The target is an interferon alpha-10-like protein from Elasmobranchii.

Target sequence: MDLGSVCRAWIVWVLLSGTLSLGCERLQLLQDLNMDTLGKLNEMGGPFPWHCVREKVPLKTQPLKLVNLANGLSALKKIQIVLQTLRQTSEIYSEDTGSAPWPREEVESFRLLLHRQIRELEECAWKRAPESQQKRNIAVHKYFRKLRRFRKHQNFGDCAWEMIRAETRAHLQQILLITANMRS

Starting nanobody, numbered sequentially along the chain: EVQLQASGGGFVQPGGSLRLSCAASGSISSFYVIGWFRQAPGKEREFVSAIAVDNPDISYYADSVKGRFTISRDNSKNTVYLQMNSLRAEDTATYYCAPVWAFFKKDDYRYWGQGTQVTVSS

The two are predicted to dock like this:
């Protein structure tokens, strides 16, 4: 084994170790992105429309209790639940975008912020978890499957989208709490 | 951005109670998540409790205060309260309120005011 190969391996290891030591700064960035995403969601649709309060379409599920799902888990497993929730959220808002009641430009800005947040969480999670066991969370999966069915059965109406936006807000608020409480 | 001001601190004996208030200089945006934090001399600021302003069922407590402290907000959504019961000496600290995402911005004066002192001693 020549000296050049050993030096390259050591340099790669040092760079990886340096990225791991920046975890605190990444948590601040994740908080900023989550807050920006939550703010954009609120700006995109404004107050929940009054006519949708009176029409109240039947959504038979409630927002995920993400704080409860994450309780007692390691930081890595908390990040995995958050990431799965955000990925599924991104898919909801990328499907049938022409049917949403909000300006297309605003929806695209929201989706961009979601993608940035997902990317940063993925980089935070890649470290030593060669996740041979990244198990899909059943509660998250079932919730989003029901949410997609609800949207289709409501014929993509604007009040169904506003119900989904309210659920999304509750999830983003809980993600803010989960990441703030990680201490890492 | 809204300014938040903590008040209601004081001296109390162990086992006593205090109620802290976090008042906004204007309307708190309905999606905000407001937290209580505390810092004892020589220690780092730590999280105490938080509540989502428009969704008060979304609340959280640090393990050290769970069961003793209760966070709530008023109907106008511009004041958040921390009811502190069964106070202990280790609860002695300066208490602050801020949006929870400010926790990692500890030197940013836009979020961190004077706080309110809570002293628990006999």
């Amino acid at each position: 084994m020549d000296l050049g190969s050993v030096c390259r391996a050591w340099i790669v290891w040092v760079l990886l170790s340096g990225t791991l030591s920046l975890g605190c700064e990444r948590l601040q960035l994740l908080q900023d992105l989550n807050m920006d995403t939550l703010g954009k969601l609120n700006e995109m649709g404004g107050p929940f429309p009054w006519h949708c309060v009176r029409e109240k379409v039947p959504l038979k599920t409630q927002p995920l209790k993400l704080v409860n799902l994450a309780n007692g888990l390691s930081a890595l497993k908390k990040i995995q639940i958050v990431l799965q929730t955000l990925r599924q959220t991104s898919e909801i808002y990328s499907e049938d975008t022409g049917s949403a009641p909000w300006p297309r430009e605003e929806v695209e800005s929201f989706r961009l912020l979601l993608h940035r947040q997902i990317r940063e969480l993925e980089e935070c999670a890649w470290k030593r978890a060669p996740e041979s066991q990244q198990k899909r969370n059943i509660a998250v999966h079932k919730y989003f499957r029901k949410l997609r069915r609800f949207r289709k059965h409501q014929n993509f109406g604007d009040c169904a989208w506003e119900m989904i936006r309210a659920e999304t807000r509750a999830h983003l608020q809980q993600i803010l709490l989960i990441t703030a409480n990680m201490r890492s | 951005e809204v300014q938040l001001q903590a008040s209601g601190g004081g001296f109390v004996q162990p086992g006593g109670s205090l109620r802290l208030s976090c008042a906004a200089s204007g309307s708190i945006s309905s999606f905000y998540v407001i937290g209580w934090f505390r810092q004892a001399p020589g220690k780092e600021r730590e999280f105490v409790s938080a509540i989502a302003v428009d969704n008060p069922d979304i609340s959280y407590y640090a393990d050290s205060v769970k069961g003793r402290f209760t966070i709530s907000r008023d109907n106008s959504k511009n004041t958040v309260y921390l009811q502190m019961n069964s106070l202990r000496a280790e609860d002695t600290a300066t208490y602050y309120c801020a949006p929870v995402w400010a926790f990692f911005k500890k030197d940013d004066y836009r979020y961190w005011g004077q706080g309110t002192q809570v002293t628990v001693s006999s």

Every structure and outcome here is a computed prediction rather than a laboratory measurement.

## Variant 1

Problem: Is A50Y+W101I+F104L bad news for binding?

Solution: Yes, predicted binding suffers badly, and the starting design remains the parent. In the parent's CDR3, W101 lies against target Q31, M35 and L176, and F104 against target L27, Q28, Q31 and A180. Binder A50 just grazes target L177. The variant cannot be placed reliably on the target, perhaps because smaller aliphatic side chains cover less of the helices than the aromatic rings do.

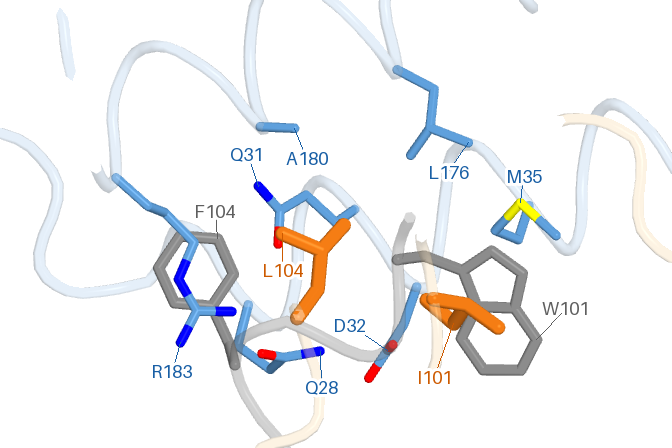
Binder F104L and W101I near target Q31, M35, L176 and A180, with old side chains gray, new ones orange and target residues blue. Only one of the repeated predictions is pictured each time, with dashes for its possible hydrogen bonds; only those that persist from model to model count as bonds in the text.

## Variant 2

Problem: Would F31I+A52N+W101L likely compromise the binder's hold?

Solution: Yes, the modelled hold is far weaker, with no dependable binding position. In the parent, F31 rests on target M35, L38, G39 and N42, while A52 meets target Q173. Replacing both F31 and W101 may strip hydrophobic cover from target M35, though the polar asparagine could also contribute.

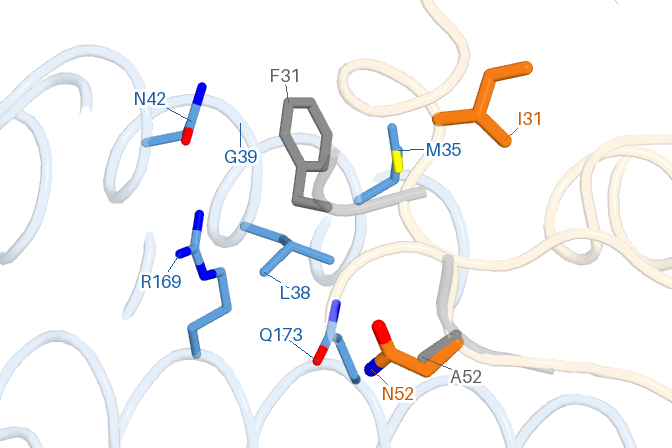
Binder F31I and A52N, overlaid on the parent's pose, near target M35, L38, N42 and Q173.

## Variant 3

Problem: Does the Y32D+W101G+F103L+K105R variant bind more tightly than the parent?

Solution: No, it is predicted to bind far less tightly, and its placement is uncertain. The parent's Y32 and W101 both contact target M35, a greasy neighbor that aspartate and glycine probably serve poorly. The other mutations look milder: binder F103 only brushes target A180 and R183, and arginine retains the charge that pairs binder K105 with target D32.

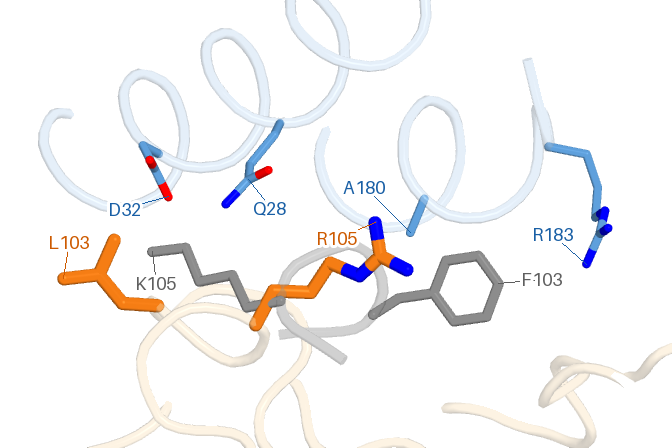
Binder K105R and F103L, overlaid on the parent's pose, near target Q28, D32, A180 and R183.

## Variant 4

Problem: Does F31I+V33W+V100L+F103T cost anything in binding?

Solution: Yes, much of the predicted binding is lost, and no convincing complex forms. The parent's V33 sits against target Q173, L176 and L177, and its V100 also meets target L176. Enlarging both valines may crowd this helix, although that effect cannot be separated from the removal of the phenylalanines.

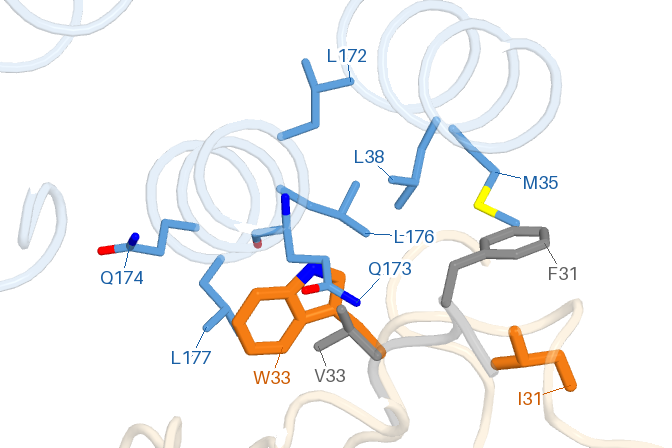
Binder V33W and F31I, overlaid on the parent's pose, near target M35, Q173, L176 and L177.

## Variant 5

Problem: Is the nanobody a worse binder than the parent after S29G+F31L+W101Y+K105R?

Solution: Yes, it is expected to bind far worse, and its contacts are unresolved. Binder S29 has no lasting contact to lose, though glycine could loosen CDR1. Leucine keeps position 31 hydrophobic and tyrosine keeps 101 aromatic, so the fit around target M35 may depend on shape as well as chemical class.

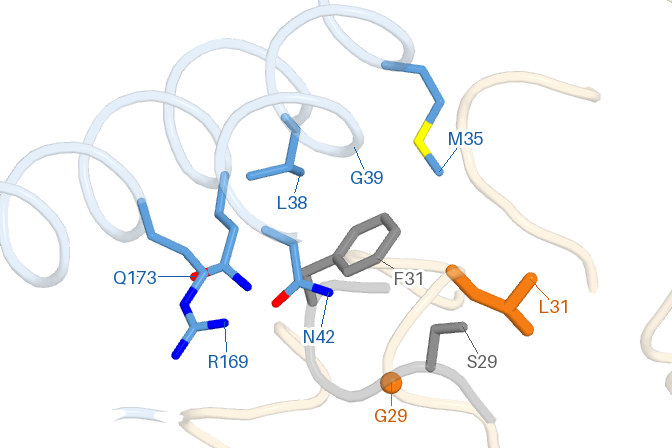
Binder F31L and S29G, overlaid on the parent's pose, with target M35, L38, G39 and N42.

## Variant 6

Problem: Does A52L+N55Y+P56A+K105R spell bad news for binding?

Solution: No, good news: predicted binding rises sharply, and all four mutations carry into the new parent. In CDR2, L52 keeps alanine's contact with target Q173 and extends to Q174. Where binder N55 only skims target A170 and Q173, Y55 settles against them and hydrogen-bonds to the backbone of target A166. Binder A56, like the proline, stays off the target, and R105 preserves lysine's contact with target Q28 and salt bridge to D32.

The larger CDR2 side chains plausibly fill space along the helix, but no mutation is tested alone. CDR1 adjusts too: F31 leaves target M35, L38 and G39, while Y32 picks up target L38, Q173 and L176.

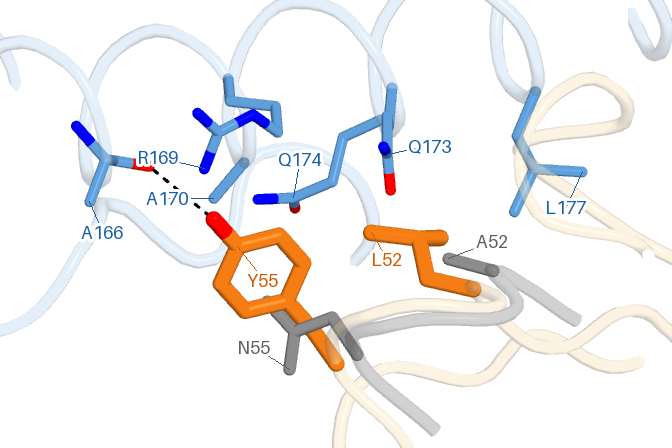
Binder N55Y and A52L near target A166, A170, Q173 and Q174.

## Variant 7

Problem: Is S29F+D54E+R110S likely to compromise the hold on the target?

Solution: Yes, the computed hold weakens greatly, leaving no trustworthy pose. Of these binder residues, only D54 steadily engages the target in the parent, through a hydrogen bond to Q173. The longer glutamate might disturb that bond, or the other mutations might reshape their loops. The contacts do not settle which.

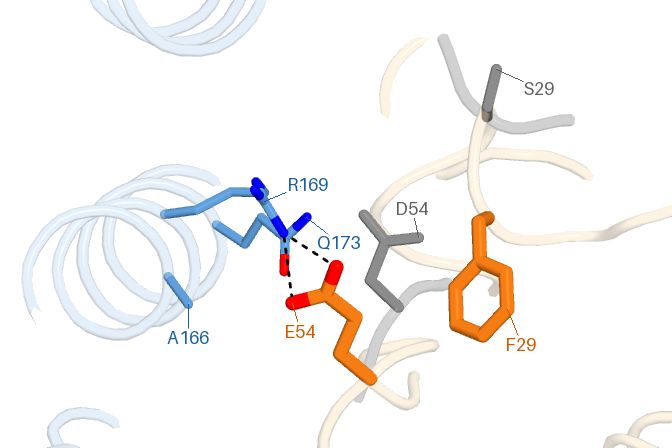
Binder D54E and S29F with target A166, R169 and Q173.

## Variant 8

Problem: Does F31G+K106R+D108K give tighter binding than the parent has?

Solution: No, modelled binding is far looser, with no clear placement. None of these positions consistently touches the target in this parent, so contacts do not explain the loss. Glycine may make CDR1 too flexible, or the charge reversal at 108 may unsettle CDR3.

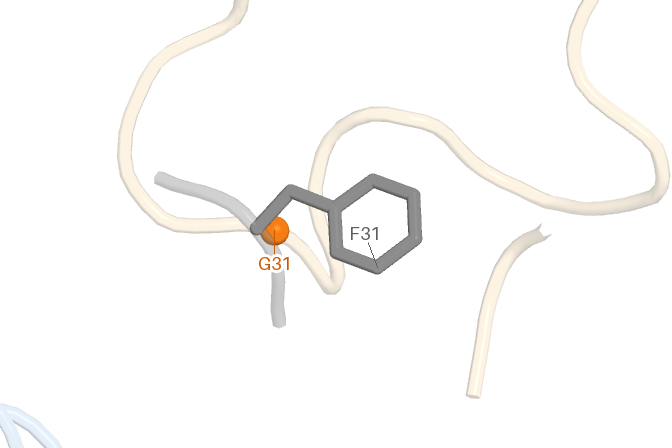
Binder F31G, overlaid on the parent's pose, with no target residue close enough to draw.

## Variant 9

Problem: Is there a binding cost to Y32N+D54H+F104T+R105T?

Solution: Yes, the predicted cost is large, and no reliable complex emerges. All four sites engage the target in the parent: Y32 meets target L38, Q173 and L176, D54 bonds to target Q173, F104 covers target L27, Q28, Q31 and A180, and R105 pairs with target D32. Giving up aromatic surface and a salt bridge together probably removes too much support.

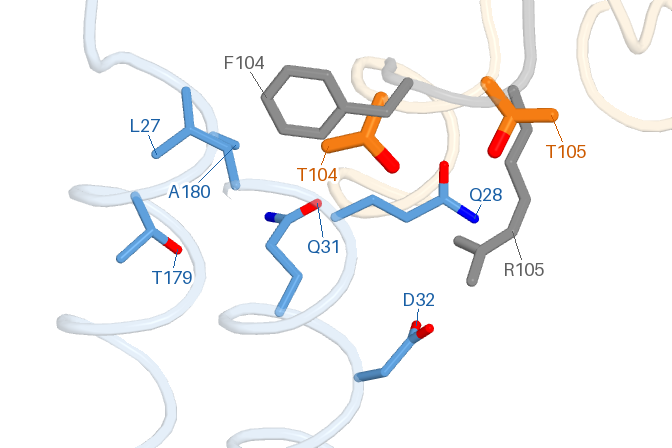
Binder F104T and R105T, overlaid on the parent's pose, near target L27, Q28, Q31, D32 and A180.

## Variant 10

Problem: Does V53T+D54E+K106R make a worse binder than the parent?

Solution: Yes, it is predicted to bind far worse. Binder D54E trades the hydrogen bond to target Q173 for a salt bridge with target R169. Binder T53 lightly brushes target Q173, where valine has no steady contact, and position 106 stays clear. Nearby, binder Y55 still touches target A166 but loses its backbone hydrogen bond there, and gives up target A170 to binder L52. This CDR2 rearrangement may outweigh the new charge pair.

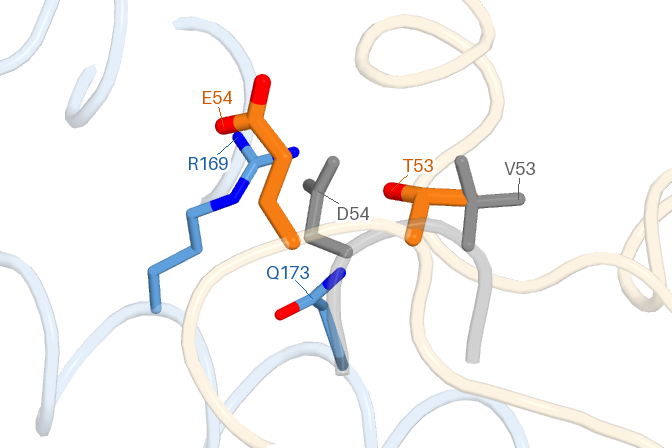
Binder D54E and V53T near target R169 and Q173.

## Variant 11

Problem: Is D54E+K106R+D107K bad news for binding?

Solution: No, good news: computed binding rises greatly, and this variant becomes the parent. Binder E54 again exchanges the bond to target Q173 for a salt bridge with target R169, while positions 106 and 107 make no steady contact before or after. The whole nanobody shifts. Its Y32 releases target L38, Q173 and L176, while its F31 meets target N42 and R169 and forms a backbone hydrogen bond to Q173.

Variant 10 has the same salt bridge, so that alone cannot explain the gain. The difference lies in keeping V53, adding D107K, or both.

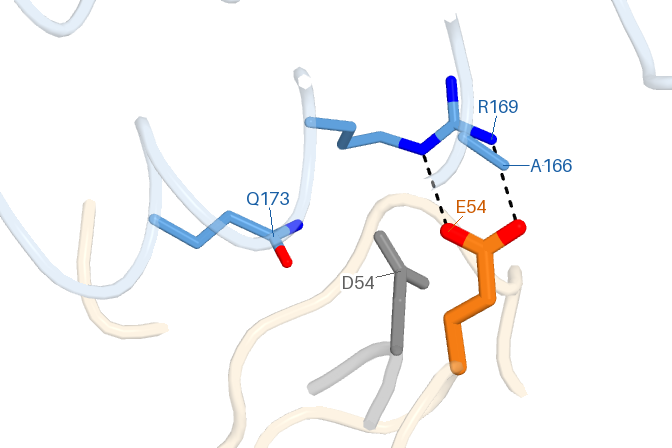
Binder D54E near target A166, R169 and Q173.

## Variant 12

Problem: Would V33T+A50Y+R105I likely loosen the binder's grip?

Solution: Yes, the predicted grip is far weaker, and the pose is uncertain. In the shifted parent, R105 forms salt bridges with target D32 and D36, bonds to the D32 backbone and leans on target M35. Isoleucine cannot supply those polar interactions. Binder V33 and A50 both contact target L177, which may also be a poor partner for polar threonine or bulky tyrosine.

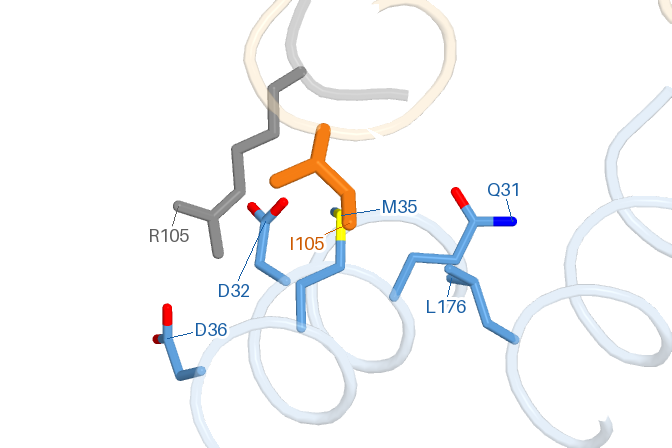
Binder R105I, overlaid on the parent's pose, near target D32, M35 and D36.

## Variant 13

Problem: Does the I28T+F31I+Y55N variant bind more tightly than the parent?

Solution: No, it is modelled to bind far less tightly. Binder I31 loses phenylalanine's contacts with target N42, R169 and Q173. The parent's Y55 rests on target P63 and A170, whereas N55 scarcely reaches target A170 and Q173. Binder position 28 stays off the interface. The pose moves, bringing binder Y32 onto target M35 and L38 but breaking the salt bridge from binder D57 to target K65. The missing rings may help hold the parent's orientation.

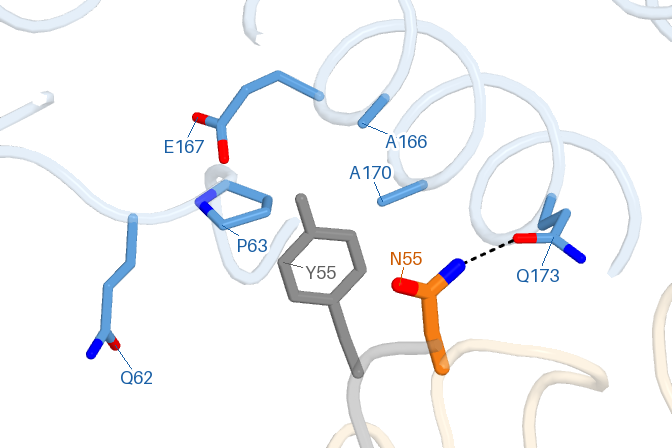
Binder Y55N near target P63, A166, A170 and Q173.

## Variant 14

Problem: Does E54N+I58Y+S59A+R105V cost any binding?

Solution: Yes, predicted binding drops steeply, with no well-defined complex. Neutral residues at binder 54 and 105 cannot keep the salt bridges to target R169, D32 and D36, a plausible cause. Tyrosine may also be too large where binder I58 nestles among target P63, K65 and Q174. Binder S59 has only a glancing contact with target V67 to lose.

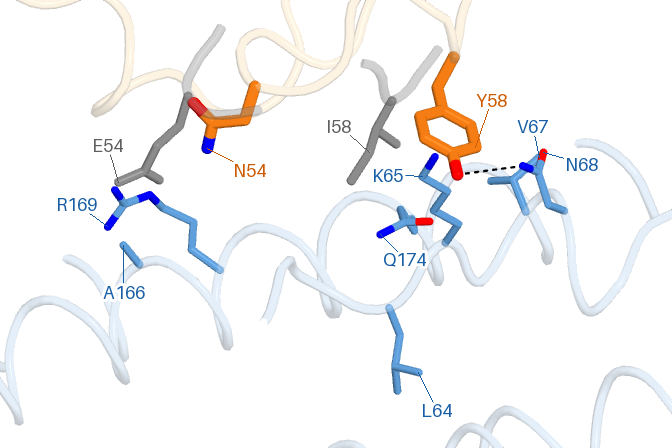
Binder I58Y and E54N near target K65, V67, R169 and Q174.

## Variant 15

Problem: Is the nanobody a worse binder than the parent after F31S+Y55V+S59I?

Solution: Yes, it is expected to bind far worse and cannot be positioned with confidence. As in variant 13, the binder loses the F31 ring beside target N42 and R169 and the Y55 ring beside target P63 and A170. Serine and valine are probably too short to substitute, though added bulk at binder 59, near target V67, could matter too.

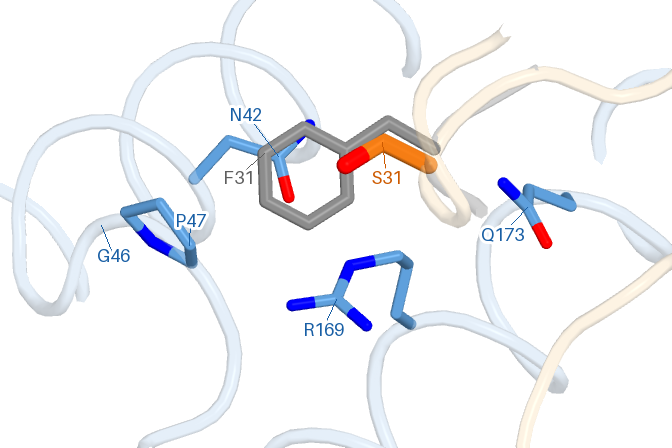
Binder F31S near target N42, R169 and Q173.

## What this target wants

The best design is variant 11, which carries A52L+D54E+N55Y+P56A+K105R+K106R+D107K. It has a confidently modelled interface and is predicted to bind far better than the start.

Final sequence: EVQLQASGGGFVQPGGSLRLSCAASGSISSFYVIGWFRQAPGKEREFVSAILVEYADISYYADSVKGRFTISRDNSKNTVYLQMNSLRAEDTATYYCAPVWAFFRRKDYRYWGQGTQVTVSS

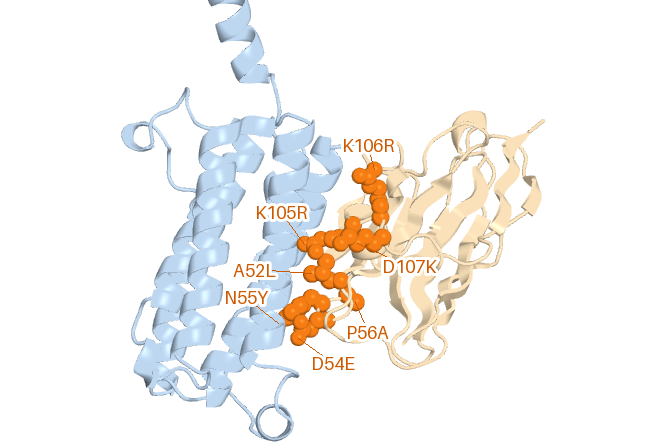
The final complex, with the target pale blue, the binder pale orange and side chains that differ from the start as orange spheres.

The predictions favor hydrophobic cover along the target helix from A170 to N181. The binder supplies compact V33 and A50, aliphatic L52 and I58, and aromatic Y55 and F104. Its framework helps, with F47 on target L177 and Y60 hydrogen-bonding to target N181, while binder F31 adds a ring beside target N42. Around this patch they favor complementary charges: acids at binder 54 and 57 for target R169 and K65, and a long basic side chain at binder 105 for target D32 and D36.

The predictions disfavor combinations that remove the rings at binder 31, 55 or 104, put large aromatics at 33, 50 or 58, or neutralize 105. Every variant replacing binder W101 also fares poorly, though it is not a main contact in the final pose. Because the mutations always come in groups, each of these preferences is an inference.